# Mutations in a nanobody designed against KhpA

The target is the RNA-binding protein KhpA from Actinomycetota: MSDLAPRAHAVLAHLCTSIVDHPDEVSIETVVDGDKAVRFDVSVHNEDMGRVIGRRGRVASAIRTVVNAAGSTEGVSCKVEFID

Starting nanobody, numbered sequentially along the chain: DVQLVESGGGLVNPGGSLRLSCAASGRTFSDYYMGWFRQAPGKEREFVVAILLTGTTLDAVSLEGRFTISRDNAKNTVYLQINSLRPEDTAVYYCASIRIRYRANGRFTVKPDYWGQGTLVTVSS

Modelled complex:
Amino acid sequence: MSDLAPRAHAVLAHLCTSIVDHPDEVSIETVVDGDKAVRFDVSVHNEDMGRVIGRRGRVASAIRTVVNAAGSTEGVSCKVEFID
Amino acid sequence: DVQLVESGGGLVNPGGSLRLSCAASGRTFSDYYMGWFRQAPGKEREFVVAILLTGTTLDAVSLEGRFTISRDNAKNTVYLQINSLRPEDTAVYYCASIRIRYRANGRFTVKPDYWGQGTLVTVSS
């Protein structure tokens, strides 16, 4: 769990594991991206990438919005990147 | 990039205590998670303990809390306090900057980025 934005990390983990077919393959790395700013690098099973991105990127956009909102309650700007 | 230099190793008696230091230079120290690893003769380097940006610590379960990490961001320094030393603690101790990857089940892996050169701790009888 991220120590800078633990709620945002938990929300991201929950959303990703709820969406995918292979929740045990979900992993998240927190990268410091400046003062009070982090980027979460999310890895999922390759068969699940389409699920987390969604049509026209709509699922990824929704995930980013919710995670950044959670990070705001912790005073931290949070970006999300889905890595292959 | 960050450069790391360990110090404080030496010869100690069983049951004793030792405090290691790791001085960092280069990029802003406060942006790094930091950790200690050790390598005993004939063994692979193993994770000991990490400290995150807010002071949260992560310990290797097998070491039973005898190893305490702390950081002083004003001095760009990480410390390792080793208590109740045993002969099996004889190893070269390495400071590292690290990243941590969490799995959904709460397990984590520690990814070192930059290493110090190490400091030798020998526990004699």

All structures and changes in binding described here are computed, not measured.

(1) R103F, in CDR3, ranks higher than the starting design. R103 only grazes target residues D24 to S27, whereas the phenylalanine rests against S27, at the start of a target strand. A flat ring may fit this surface better than a flexible, charged chain. The gain comes despite the binder's K111 losing its salt bridge to target E29 and R101 its packing with target I28. This variant becomes the template, the best design so far, on which further mutations are made.

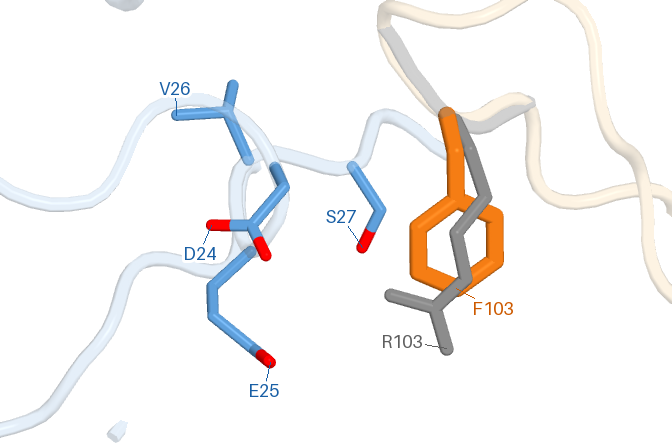
R103F beside target D24 to S27, with the old side chain gray, the new one orange and target residues blue. These views use one predicted model apiece and draw its polar contacts as dashes; only those that persist from model to model count as bonds in the text.

(2) With L52D, in CDR2, the modelled interface deteriorates sharply. L52 lies against D3 in the target's N-terminal loop. Aspartate brings a negative charge up to that carboxylate, and the binder's T54 loses its backbone hydrogen bond to D3. Repulsion probably adds to the cost of removing the leucine, which is retained.

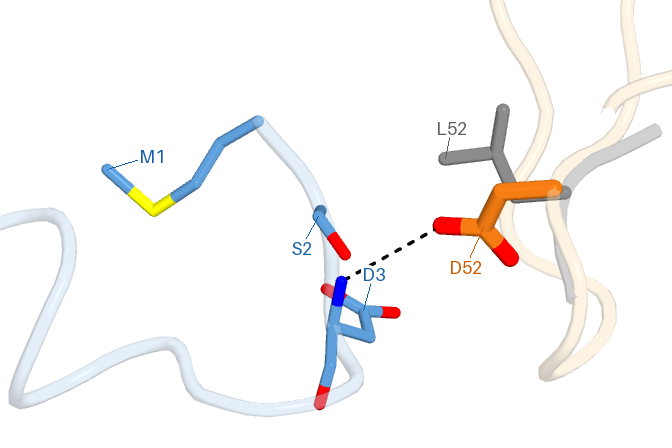
L52D with target M1, S2 and D3.

(3) F103L underperforms the template in silico. Leucine only brushes target V26 and S27, where the ring was properly seated, and R101 loses its hydrogen bond to the target's D41 backbone. New packing of Y33 with target V32 and Y102 with target H9 does not compensate. Hydrophobicity alone seems insufficient here, and F103 stays.

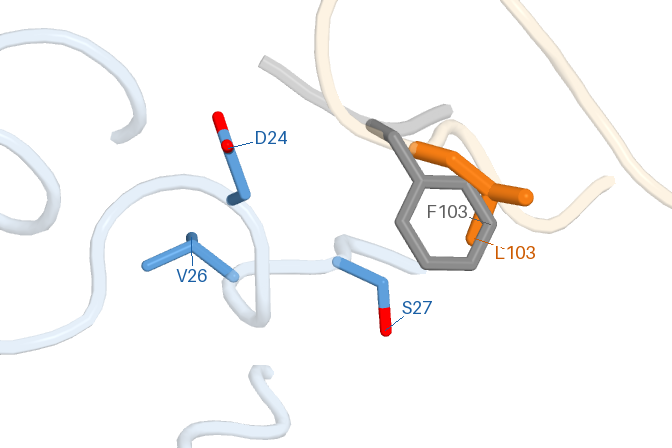
F103L with target D24, V26 and S27.

(4) L52H is a much poorer predicted binder. The variant cannot be placed reliably on the target, so nothing can be said about what replaces the leucine's contact with target D3. Together with L52D, it suggests that polar side chains suit this position badly, even without a negative charge.

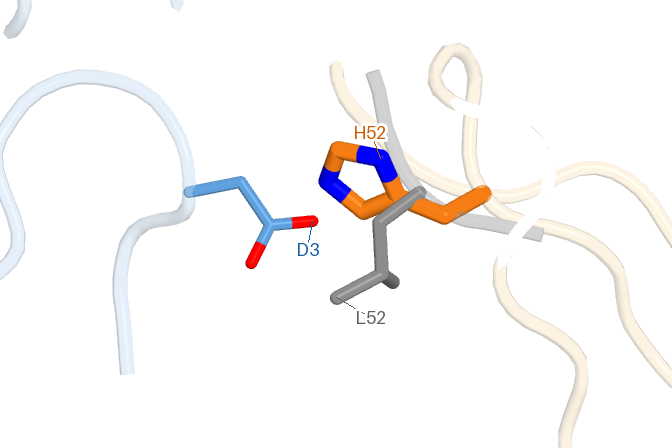
L52H next to target D3.

(5) Y33A, in CDR1, has a strongly negative predicted effect. The tyrosine hydrogen-bonds to target D3, while alanine is too short to keep any consistent contact. R101 regains its packing with target I28, but this evidently does not offset the loss of the ring and its hydroxyl.

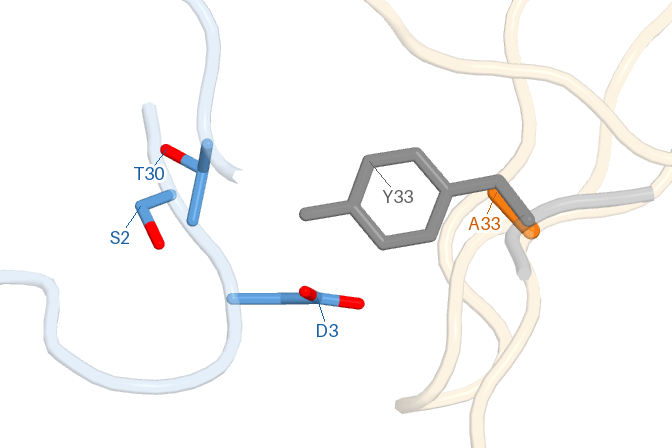
Y33A with target S2, D3 and T30.

(6) Y33E also ranks lower, though less severely. Glutamate likewise forfeits the hydrogen bond to target D3 and finds no lasting partner. The contacts do not explain why it costs less than alanine. The template keeps Y33.

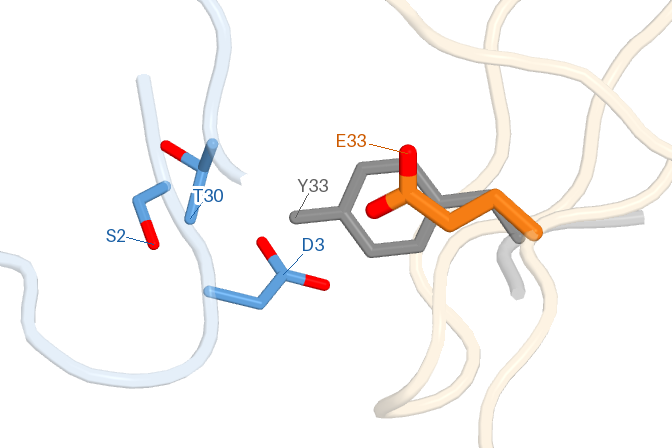
Y33E with target S2, D3 and T30.

(7) T28P, T54R and Y102E together improve the modelled interface. Binder position 28 stays clear of the target. R54 gives up the threonine's side-chain hydrogen bond to target D3 but keeps the backbone bond and packing, extends to L4, and brings positive charge to an acidic site. E102 preserves the backbone pairing with target I28 and touches H9 as well as M1.

Elsewhere, the binder's Y33 trades its bond to D3 for one to the M1 backbone and meets target V32. Its D31 bonds to the target's G34 backbone, while R101 loses the D41 bond. No mutation can be credited alone, and all three enter the template.

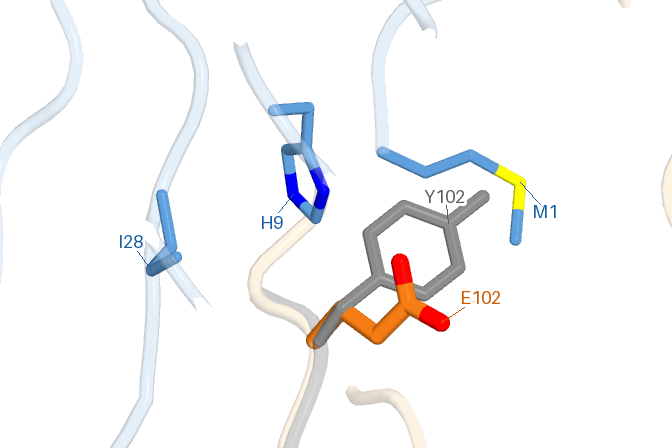
Y102E with target M1, H9 and I28.

(8) The predicted effect of R99K, in CDR3, is neutral. Arginine forms a salt bridge with target E29, whereas lysine lies along E29 and V31 without that bridge. The added packing may balance the loss, or a nearby positive charge may suffice. R99 is retained.

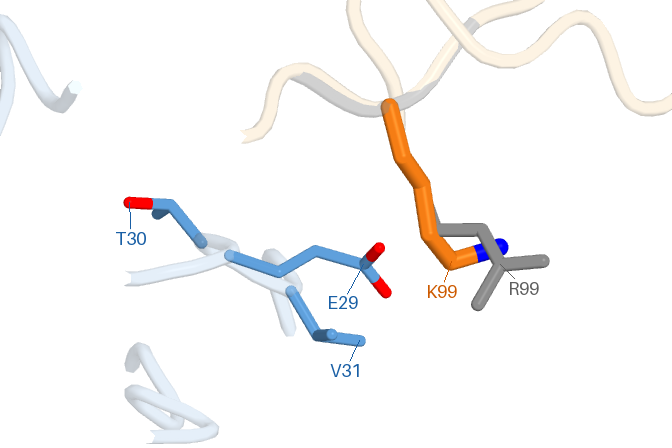
R99K with target E29, T30 and V31.

(9) S30N, D31N, L58Q and R101S in combination rank far lower. No dependable pose emerges. In the template, S30 skims the target near G34, D31 bonds to the G34 backbone, and L58 covers target M1. R101 hydrogen-bonds to target S27 and forms a salt bridge with E29. Serine has neither its reach nor its charge, making R101S a plausible but unisolated cause.

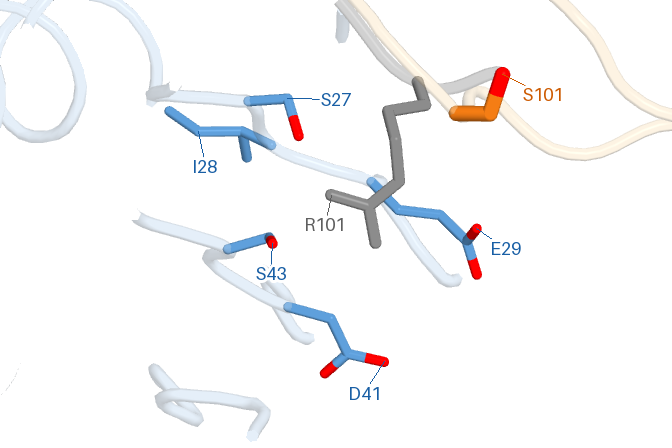
R101S with target S27, I28, E29, D41 and S43, the variant superposed on the template's pose.

(10) D31Y, L52Y, R99D and I100L yield a far poorer predicted binder. Its position on the target is uncertain, so only the former contacts offer clues. R99D reverses the charge facing target E29, and L52Y puts a bulkier ring where leucine fits against target M1 and D3. Positions 31 and 100 had bonded to the target backbone at G34 and T30, respectively. The individual costs cannot be separated.

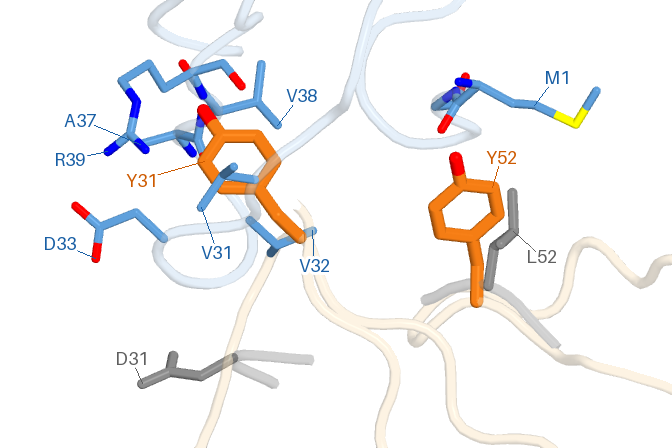
L52Y and D31Y with target M1, S2, V31 to D33 and A37 to R39, the variant superposed on the template's pose.

(11) The variant carrying L53A, L58N and R101H underperforms by a wide margin in silico. It too lacks a well-defined binding mode. The mutations remove leucines that cover target L4, V32 and M1. Histidine, shorter than arginine and mostly uncharged, is also unlikely to reproduce the salt bridge with target E29.

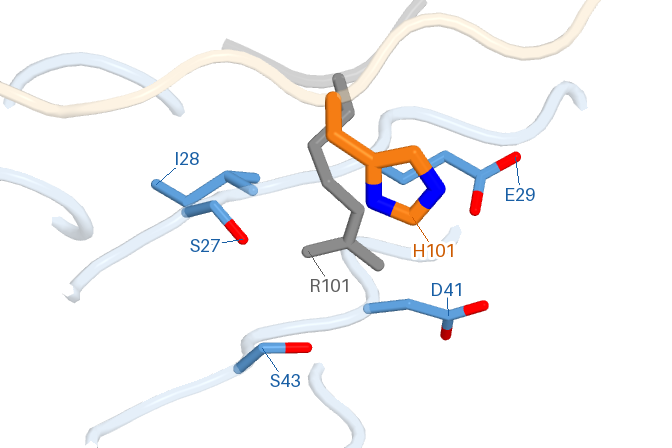
R101H with target S27, I28, E29, D41 and S43.

(12) For L53V, in CDR2, the predicted effect is positive. Valine keeps the backbone hydrogen bond to target D3 and the contact with V32, but no longer reaches L4. The binder's D31 now meets target V32, Y33 meets target T30, and R101 recovers its D41 bond, although I100 loses its backbone pairing with T30. The smaller side chain may let neighbouring loops settle closer. V53 joins the template.

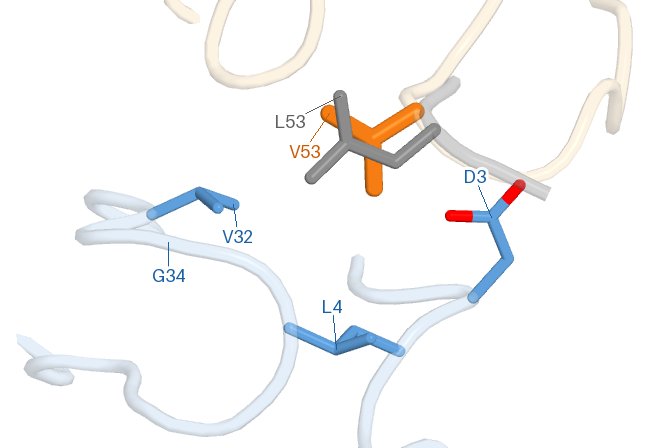
L53V with target D3, L4, V32 and G34.

(13) Combining T56N, R99W and R101H makes the modelled interface deteriorate greatly. No convincing pose is found. In the template, T56 holds target D3 through both backbone and side-chain hydrogen bonds, and both arginines form salt bridges with target E29. Leaving E29 without these partners is a likely cost, though a contribution from T56N cannot be excluded.

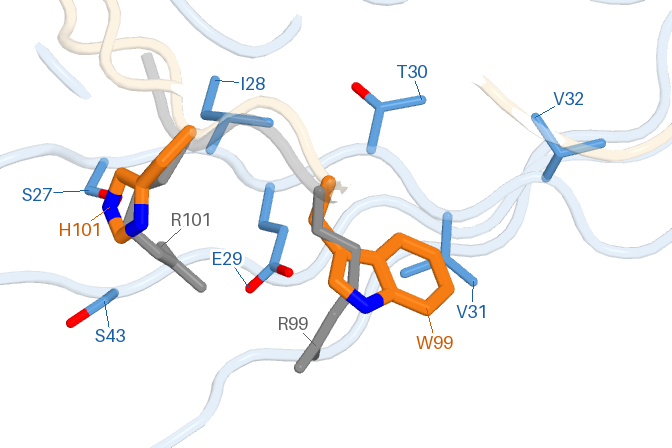
R101H and R99W with target S27 to V32 and S43.

(14) Y33F, V53N and F103S rank well below the template. The nanobody adopts a different pose, with F33 against target N46, M49 and D84, N53 hydrogen-bonded to N46, and S103 against E81. The mutations remove the hydroxyl available to bond with the target's M1 backbone and the nonpolar groups lying on V32 and S27. Together, these losses probably undermine the original site.

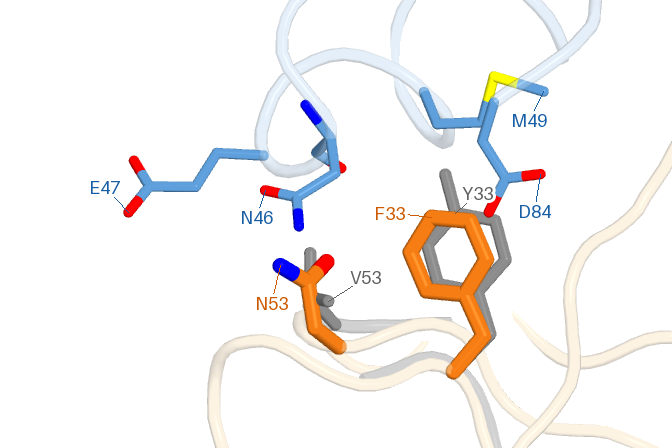
Y33F and V53N with target N46, E47, M49 and D84, the template superposed on the new pose.

(15) D31R, Y32L, L58A and I98V produce a better predicted binder. The binder's D31 had bonded to the target's G34 backbone but sat near the like charge of D33. R31 removes that repulsion, lies along target V32 to G34 and hydrogen-bonds to the D33 backbone. A58 still touches target M1, while binder positions 32 and 98 remain without persistent contacts.

V53 shifts from target V32 to L4, I100 gains M1, and Y33 leaves T30. The charge reversal is the most apparent explanation, but it is not tested alone. All four mutations are carried forward.

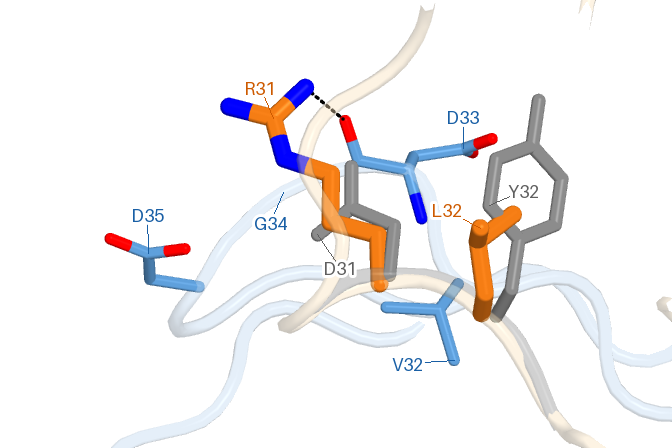
D31R and Y32L with target V32, D33, G34 and D35.

(16) G55S, A58F and R107H have a negative predicted effect. S55 keeps the backbone bond to target D3, and F58 still contacts M1. H107 loses a marginal contact with target D24, and L52 no longer packs against target S2. These small differences do not clearly explain the decline, and the template is unchanged.

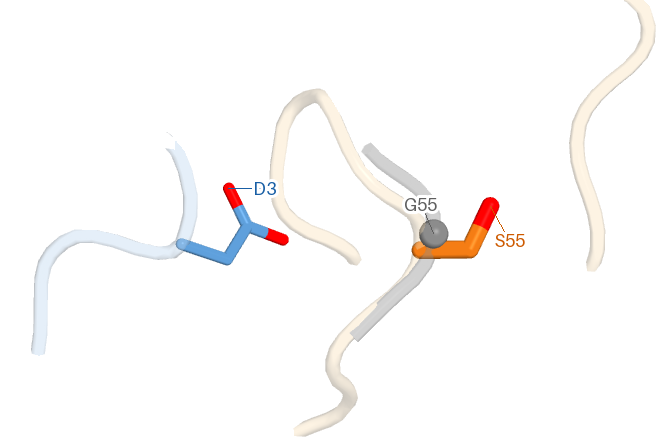
G55S next to target D3.

(17) V53P, R54L and P112A rank about level with the template. Proline, lacking an amide hydrogen, loses the backbone bond to target D3 but still touches L4. L54 reproduces the arginine's contacts with D3 and L4, suggesting that positive charge is dispensable there. Position 112 has no regular target contact either way. R31 loses its hold on target D33, and Y33 on V32, at no evident net cost. The mutations are not adopted.

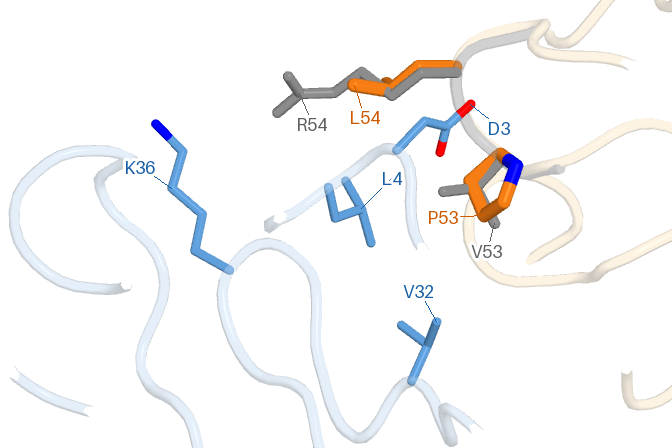
R54L and V53P with target D3, L4, V32 and K36.

(18) With L52F, T56F and R101T, the design underperforms heavily in silico. F52 keeps target D3 but loses M1 and S2. F56 retains its backbone bond to D3, yet has no hydroxyl for the side-chain bond. T101 scarcely reaches target S27 to E29, forfeiting the arginine's salt bridge and hydrogen bonds. Y33, A58 and I100 also lose their contacts with target M1, although E102 gains a bond to its backbone. The damage appears spread across CDR2 and CDR3.

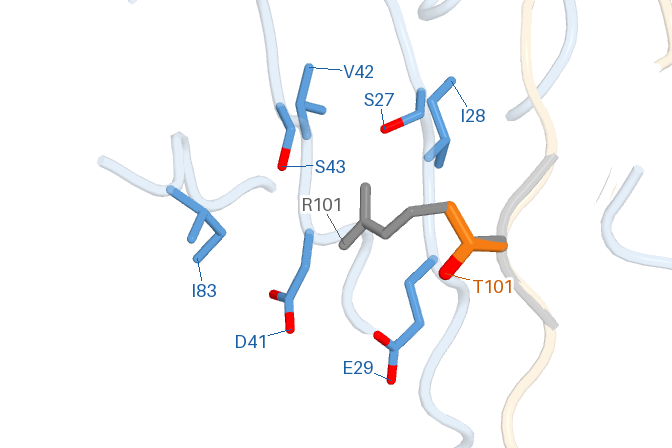
R101T with target S27 to E29, D41 to S43 and I83.

(19) V53F is a markedly poorer predicted binder. The ring keeps the backbone bond to target D3 and contacts both L4 and V32, but R31 loses target D33 and Y33 loses V32. E102 gains a bond to the M1 backbone. Crowding by the ring would fit the advantage of valine over leucine. However, the same CDR1 contacts disappear without net penalty in variant 17, so their loss does not fully explain the result.

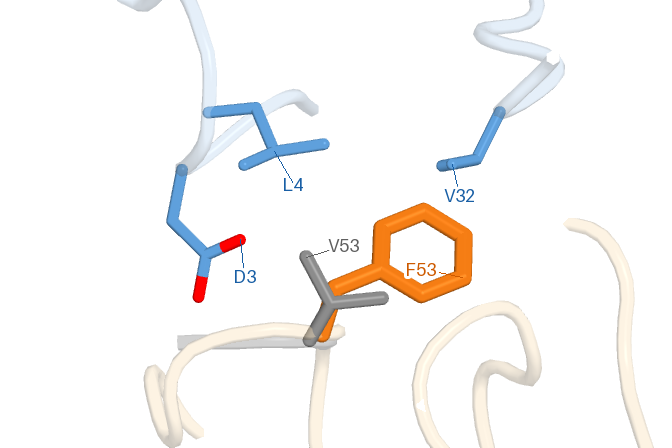
V53F with target D3, L4 and V32.

The best design is variant 15, which carries T28P, D31R, Y32L, L53V, T54R, L58A, I98V, Y102E and R103F. It ranks far higher than the starting nanobody, and its interface is predicted with confidence.

Final sequence: DVQLVESGGGLVNPGGSLRLSCAASGRPFSRLYMGWFRQAPGKEREFVVAILVRGTTADAVSLEGRFTISRDNAKNTVYLQINSLRPEDTAVYYCASVRIREFANGRFTVKPDYWGQGTLVTVSS

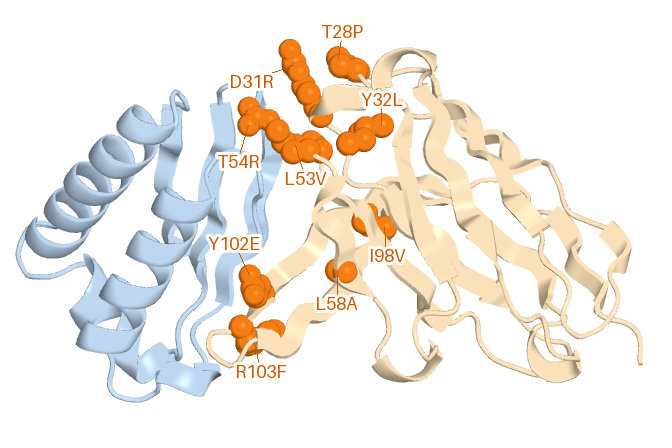
The final complex, with the target pale blue, the binder pale orange and side chains that differ from the start shown as orange spheres.

The predictions favor a binder that holds both the target's N-terminal loop and its strand from S27 to G34. At the N-terminus, the backbone of binder residues 53 to 56 and the T56 side chain hydrogen-bond to target D3. Leucine is preferred at binder position 52, against M1 to D3, and a compact nonpolar residue such as valine at 53, beside L4. Tyrosine at 33 bonds to the M1 backbone and covers V32.

Along the strand, the models favor long, basic side chains facing the target's acidic residues: R101 and either arginine or lysine at 99 near E29, and probably R31 near D33. Every variant lacking R101 ranks far lower, although each carries other mutations. An aromatic ring at 103 suits target S27, while the backbones of binder residues 102 and 104 pair with I28 and V26.

The changes to avoid, according to these predictions, are aspartate or histidine at binder position 52, a bulky ring at 53, alanine or glutamate at 33 and, less certainly, any loss of positive charge opposite target E29.